Student: The target is a type II secretion system protein from Campylobacterota, with this sequence: MHLELTPEALLIQLGYSQTPQTLNQIKDIIANTDGFEKFSPHLPSFNDALAVEKGYIAMSNSENYLKIKCNEDSSADNLSAFNKIVNHWADKYKLNLKKVDNKNTYYILGHI

The starting minibinder is: MKEKIRKFAEEIKKELKKIGIDLRAQMEPVEKEKAILLKIFLNREEKPLSRLGLYIKIKDKKIIDAWESEAEDDEEILEIAKEIKERLEKFLN

The two are predicted to dock like this:
Amino acid sequence: MHLELTPEALLIQLGYSQTPQTLNQIKDIIANTDGFEKFSPHLPSFNDALAVEKGYIAMSNSENYLKIKCNEDSSADNLSAFNKIVNHWADKYKLNLKKVDNKNTYYILGHI
Amino acid sequence: MKEKIRKFAEEIKKELKKIGIDLRAQMEPVEKEKAILLKIFLNREEKPLSRLGLYIKIKDKKIIDAWESEAEDDEEILEIAKEIKERLEKFLN
Repeated sequence: MHLELTPEALLIQLGYSQTPQTLNQIKDIIANTDGFEKFSPHLPSFNDALAVEKGYIAMSNSENYLKIKCNEDSSADNLSAFNKIVNHWADKYKLNLKKVDNKNTYYILGHI
Repeated sequence: MKEKIRKFAEEIKKELKKIGIDLRAQMEPVEKEKAILLKIFLNREEKPLSRLGLYIKIKDKKIIDAWESEAEDDEEILEIAKEIKERLEKFLN
């Protein structure tokens, strides 16, 4: 039995209303993200771990990926801890990440 | 305490619906700290892709930390988030 996270459940976990617009966007992200099903069951736990260091997962409209962000006003210590969480989960679940220059942001490009 | 916080959130949800703003609330345990993480998500009904997350950590009937996800240049939504935090602080005391 697959324990995959449905598009609807993922929207709820990420804090979005379930509307045609949000459903279309999350489905586009899933289709655009190689191997999404291999790591999607772990996204809720990842999102919860990020929140400890004021991080979160959100949808990107412009890139059709999920993004991982931390508040720009976060302290250097908080950003260090945030980045450690991101790298740990990327290593554990084989996430292909792209860090955005000069931002506390990563795109989840796929599964390695 | 969780039920009281749920009723608080539902009351504000009804208020905000009158001005075209959706509110969703979630609570997660923070086992290590024996705290509750309250997540409040706000968006304008016409902009469901542009949501703000207000994250509030509650322990022993006190707000011990709070932060927002990045706002999308919506000062009214940011001000509403601040007001919710202030009302919750009073509600808990």

Tutor: Every structure and binding outcome we discuss is a computational prediction, not a measurement.

Student: What do the binder mutations L49I and S69G do in the first round?

Tutor: The binder's loop residue Leu49 rests against target Thr22 and Gln25, and its strand residue Ser69 against target Tyr56. The pair is expected to reduce affinity greatly, so the start remains our working design. Ile49 adds target Gln21, but Gly69 hardly reaches Tyr56. Glycine may loosen the strand, though neither mutation is tested alone.

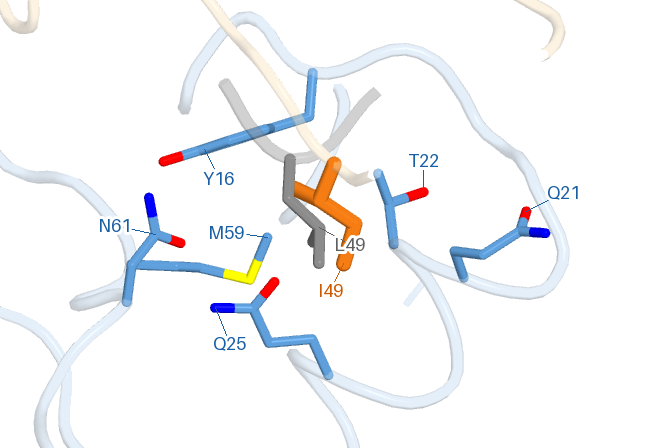
L49I is shown with the old side chain gray, the new one orange, and target residues including Gln21, Thr22 and Gln25 blue. Only one of the repeated predictions is pictured each time, with dashes for its possible hydrogen bonds; the text follows the consensus of the predictions, so the two can differ.

Student: What about S69E with E70W?

Tutor: Beside Ser69, binder loop residue Glu70 forms a salt bridge with target Lys69 and a backbone hydrogen bond to target Tyr56. This variant underperforms in silico. Glu69 still meets Tyr56, but Trp70 trades both interactions for a backbone bond to target Asn71, perhaps because its bulk repositions the loop.

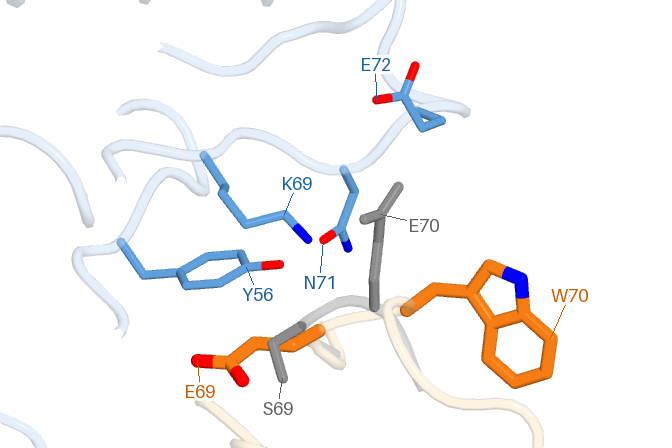
E70W and S69E appear with target Tyr56, Lys69, Asn71 and Glu72.

Student: And K39H with R51K?

Tutor: Binder Lys39, on the second strand, pairs with target Asp48, while the binder's loop residue Arg51 hydrogen-bonds to the target backbone at Leu14 and Ile57. Predicted affinity falls sharply. Lys51 keeps those bonds, but histidine, usually uncharged, loses the salt bridge, which seems the likelier cause.

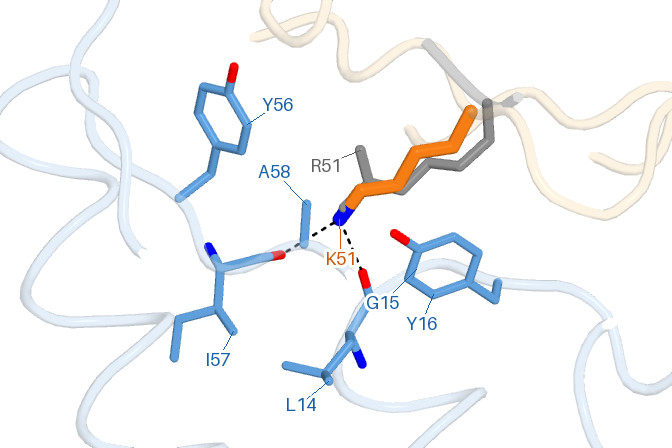
R51K is shown near target Leu14, Tyr16 and Ile57.

Student: How do F41N, L49T and S69V fare?

Tutor: Binder Phe41, on the second strand, covers target Gly15, while Leu49 and Ser69 meet target Thr22, Gln25 and Tyr56. Expected affinity is about unchanged, and the working design stays. All three replacements keep their partners, and Thr49 adds target Gln21, suggesting that these contacts need no large hydrophobic side chain.

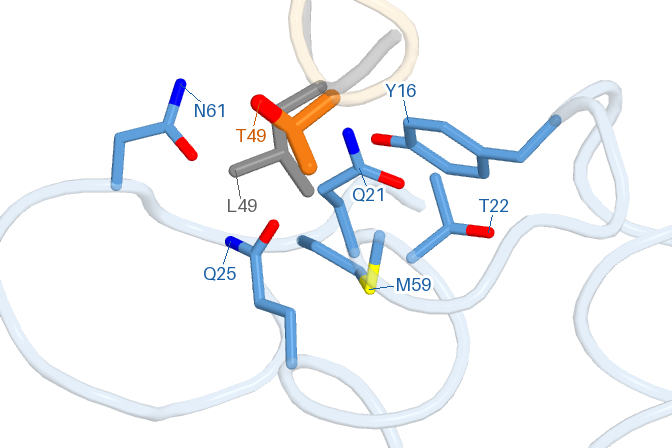
L49T appears beside target Gln21, Thr22 and Gln25.

Student: What happens with E31P and E46D?

Tutor: Both binder glutamates lie in loops without lasting contact with the target. The variant underperforms in silico. Neither replacement makes a lasting contact either, and the small shifts elsewhere offer no clear explanation.

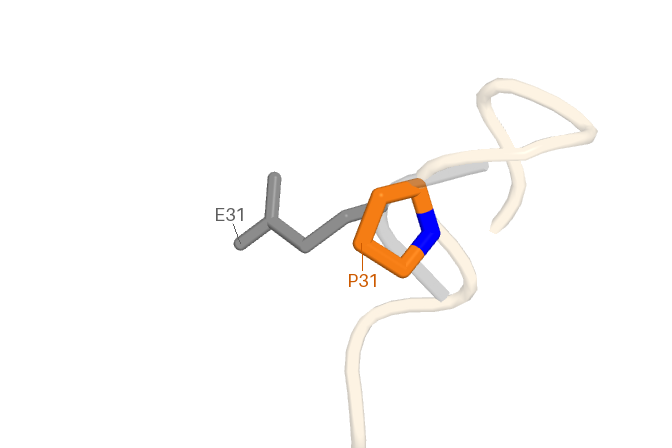
E31P is shown with no target residue near enough to draw.

Student: What about K39I, R51P and E68D?

Tutor: Binder Lys39 pairs with target Asp48, Arg51 bonds to target Leu14 and Ile57, and Glu68, on the binder's fourth strand, bonds through its backbone to target Asn71. The combination underperforms badly in silico. No reliable binding arrangement emerges, so blaming the lost lysine charge is only a guess.

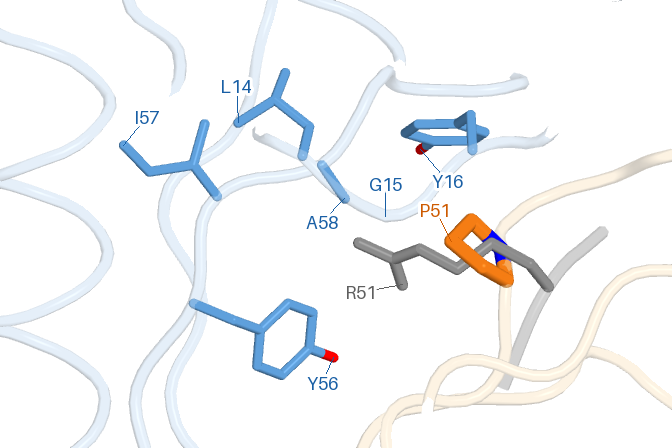
R51P is drawn with target Leu14, Tyr16 and Ile57.

Student: And L49V, Y55W and E70D?

Tutor: Binder Leu49 meets target Thr22 and Gln25, Tyr55 on the binder's third strand grazes target Tyr56, and Glu70 pairs with target Lys69. These mutations are expected to reduce affinity greatly. Val49 gains contacts, Trp55 settles against Tyr56, and Asp70 keeps the salt bridge. However, binder Gln26 loses its bond to target Ile12, so the local gains may disturb the fit elsewhere.

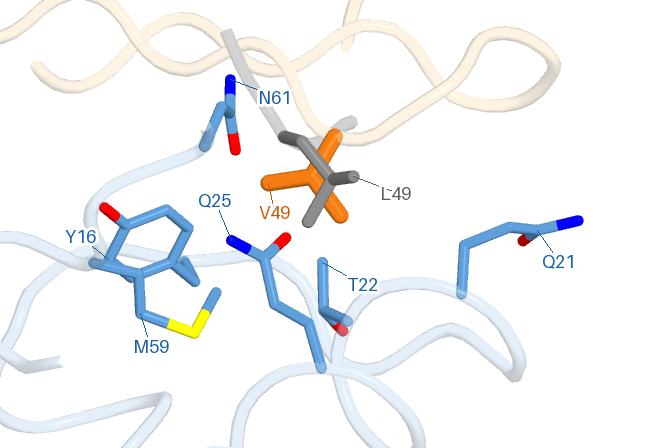
L49V appears with target Tyr16, Gln21, Thr22 and Asn61.

Student: How about Q26E, F41S and E70L?

Tutor: Gln26, on the binder's first strand, bonds to the backbone of target Ile12, Phe41 covers target Gly15, and Glu70 engages target Tyr56 and Lys69. Predicted affinity drops steeply. Glu26 disengages, Ser41 scarcely reaches Gly15, and Leu70 has only a backbone bond to Lys69. Glutamate cannot donate a hydrogen bond as glutamine does, which may contribute.

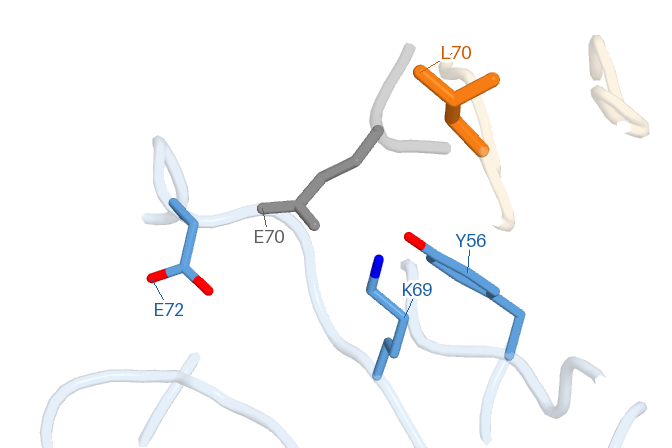
E70L is shown near target Tyr56, Lys69 and Glu72.

Student: What do R24K, R51Y and E68R do?

Tutor: Arg24, on the binder's first strand, engages target Gly15, Tyr16 and Ser17. Arg51 bonds to target Leu14 and Ile57, and Glu68 to target Asn71. This set underperforms heavily in silico. Lys24 only skims the target loop, Tyr51 loses Ile57, and Arg68 keeps its backbone bond. A looser hold around that loop could be responsible.

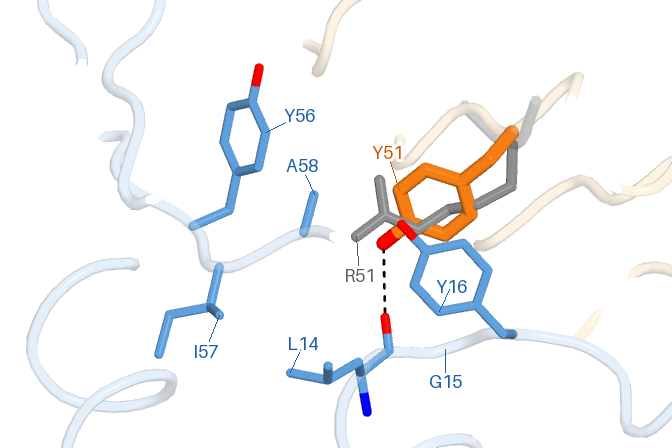
R51Y appears beside target Leu14, Tyr16 and Ile57.

Student: And R51P with E68R?

Tutor: Again, the original residues bond to target Leu14, Ile57 and Asn71. A large loss of affinity is expected. Arg68 retains its backbone bond, while Pro51 touches target Tyr16 without either of arginine's hydrogen bonds. That loss may matter in this setting, as may the charge reversal at binder position 68.

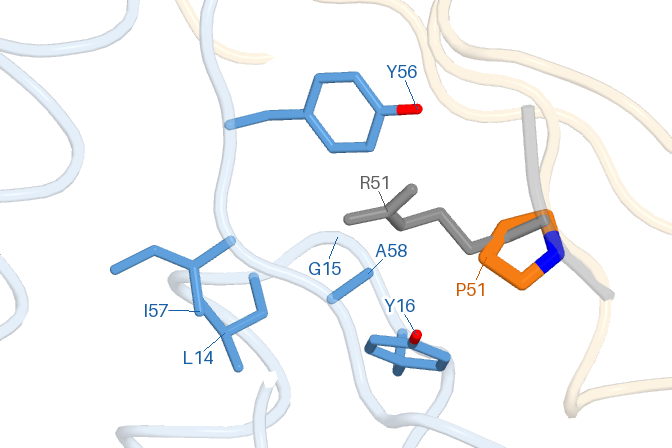
R51P is shown with target Leu14, Gly15 and Tyr16.

Student: What about L49V with E70I?

Tutor: Binder Leu49 lies against target Thr22 and Gln25, and Glu70 pairs with target Lys69. The variant falls far behind in silico. Val49 reaches target Tyr16, Gln21 and Asn61 but leaves Gln25, and Ile70 loses the salt bridge. Binder Gln26 and Pro48 also lose contacts, suggesting poorer overall seating.

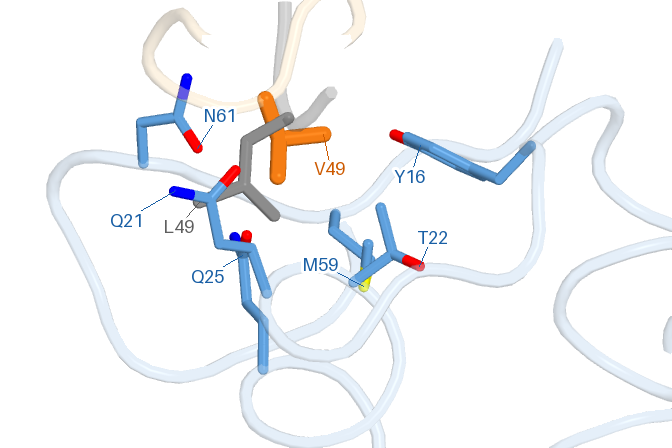
L49V is drawn among target Tyr16, Gln21, Gln25 and Asn61.

Student: How do F41P and E70Q fare?

Tutor: Binder Phe41 covers target Gly15, and Glu70 engages target Tyr56 and Lys69. The pair is expected to reduce affinity sharply. Pro41 has no stable contact, and Gln70 merely brushes target Tyr56 and Ala58. Proline lacks a backbone NH and plausibly disrupts the strand.

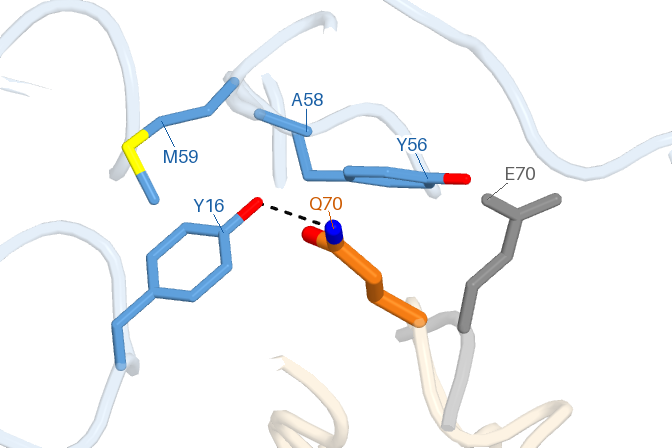
E70Q appears near target Tyr56 and Ala58, with the old binder overlaid on the new pose.

Student: And R24I with E28Q?

Tutor: Binder Arg24 engages target Gly15 through Ser17, while Glu28, on the same strand, sits near the similarly negative target Asp48. The pair is expected to enhance affinity greatly, and both mutations enter the working design.

Ile24 lies against target Tyr16, and Gln28 contacts Asp48 and hydrogen-bonds to its backbone. Binder Asp22 gains a bond to target Ser17, binder Leu37 meets target Ala51, and binder Asn43 exchanges a bond to Ser17 for one to the Gly15 backbone. Replacing repulsion with a hydrogen bond probably helps, but the credit cannot be divided between the mutations.

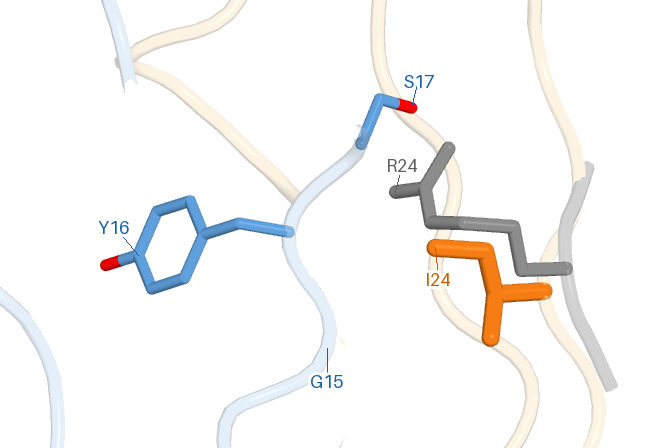
R24I is shown beside target Gly15, Tyr16 and Ser17.

Student: From there, what do Q26H, R51P and E70G do?

Tutor: Binder Gln26 bonds to target Ile12, Arg51 to target Leu14 and Ile57, and Glu70 to target Tyr56 and Lys69. The variant outperforms the working design in silico and replaces it.

His26 keeps the backbone bond and also presses against Ile12, as binder Ile24 now does. Pro51 retains only target Tyr16, and Gly70 hardly meets Tyr56. Closer packing around Ile12 may outweigh the lost polar contacts. R51P also appears in two losing combinations, so the accompanying residues seem to matter.

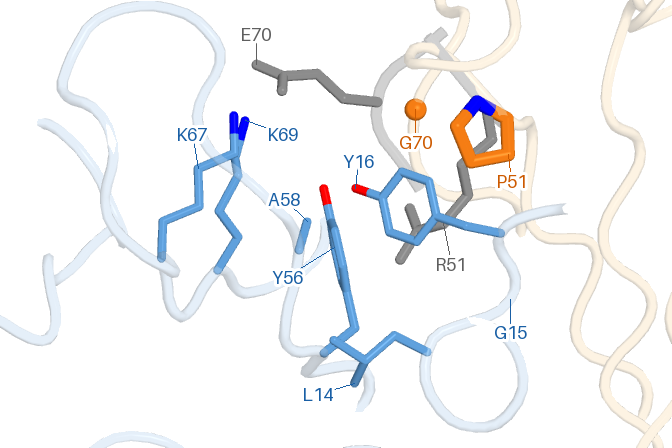
R51P and E70G appear with target Leu14, Tyr16, Tyr56 and Lys69.

Student: What about K39V, N43L and G70V?

Tutor: Binder Lys39 pairs with target Asp48, Asn43 on the same strand bonds to the target backbone at Gly15 and Ser17, and Gly70 grazes target Tyr56. Predicted affinity drops greatly. The binder cannot be placed reliably, though removing two polar anchors is a plausible cause.

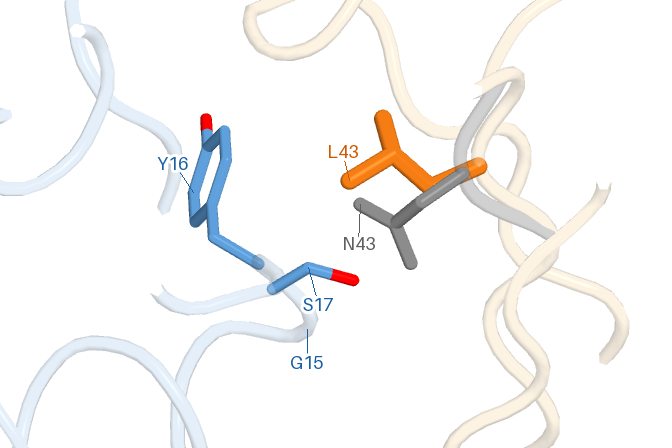
N43L is drawn with target Gly15, Tyr16 and Ser17.

Student: And N43Q, P51N and W67I?

Tutor: Binder Asn43 holds target Gly15 through Ser17, Pro51 touches target Tyr16, and Trp67, on the binder's fourth strand, lies against target Lys54 and Asn71. This set underperforms severely in silico. Gln43 and Asn51 both make hydrogen bonds, but Ile67 only brushes target Ala51 and Val52. The binder shifts, and its Gln28 and Leu37 lose their partners. The broad tryptophan ring may help keep it seated.

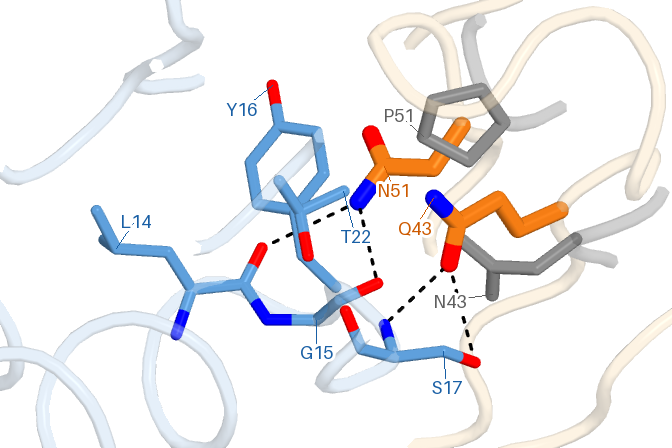
N43Q and P51N appear beside target Leu14, Gly15, Tyr16 and Ser17.

Student: How do Q28H and L49Y fare?

Tutor: Binder Gln28 bonds to the backbone of target Asp48, and Leu49 meets target Thr22 and Gln25. The pair is expected to reduce affinity. His28 touches Asp48 without the hydrogen bond, and Tyr49 makes only glancing contacts, perhaps being too bulky. Either could account for the decline.

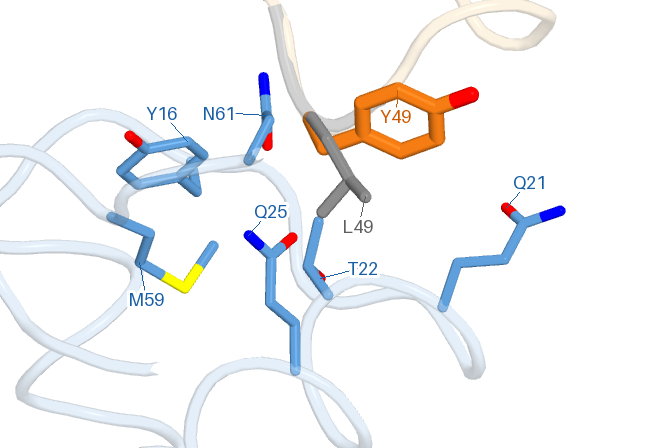
L49Y is shown near target Tyr16, Thr22, Gln25 and Asn61.

Student: What about D22V, L49Q and E68V?

Tutor: Asp22, on the binder's first strand, bonds to target Ser17, Leu49 meets target Thr22 and Gln25, and Glu68 bonds to target Asn71. The variant roughly ties in silico and is not carried forward. Val22 and Val68 largely let go, while Gln49 hydrogen-bonds to Gln25 and, through its backbone, to target Asn61. Gains and losses may cancel.

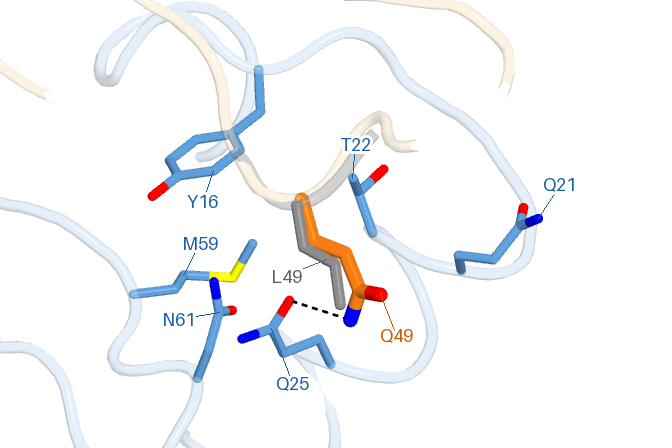
L49Q appears with target Gln21, Gln25 and Asn61.

Student: Which design is best overall?

Tutor: The one carrying R24I, Q26H, E28Q, R51P and E70G. It far outperforms the start in silico, with a confidently predicted interface. Its sequence is: MKEKIRKFAEEIKKELKKIGIDLIAHMQPVEKEKAILLKIFLNREEKPLSPLGLYIKIKDKKIIDAWESGAEDDEEILEIAKEIKERLEKFLN

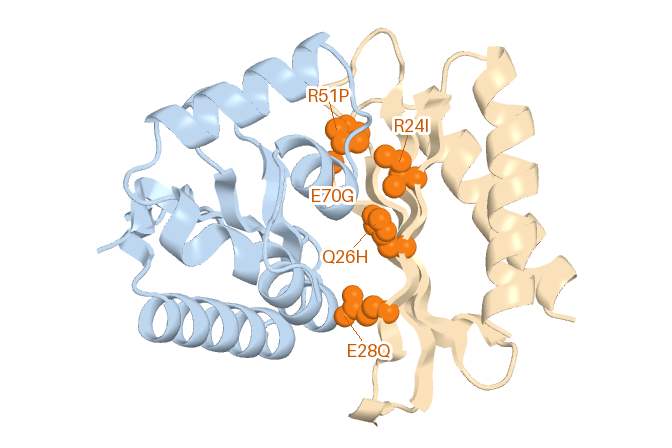
The whole complex shows the target pale blue, the binder pale orange, and side chains that differ from the start as orange spheres.

Student: What does this target want from a binder?

Tutor: Since the mutations always come in groups, individual preferences are inferences. Around target Asp48, the predictions favor a positive binder Lys39 and a neutral hydrogen-bonding Gln28. Along target Ile12 through Ser17, they favor a hydrophobic binder Ile24, a His26 that both packs and hydrogen-bonds, and the short amide of Asn43 against the target backbone. They also favor keeping the binder's large aromatic Trp67 against target Lys54 and Asn71.

Other binder positions look more flexible. Position 49 accommodates leucine, threonine or glutamine in the combinations seen, and neither Arg51 nor the Glu70 salt bridge is indispensable. On the binder, the predictions argue against negative charge at 26 or 28, replacing Lys39, proline or serine at 41, glycine at 69, and tyrosine at 49. They favor keeping the whole binder seated over adding contacts at any one spot.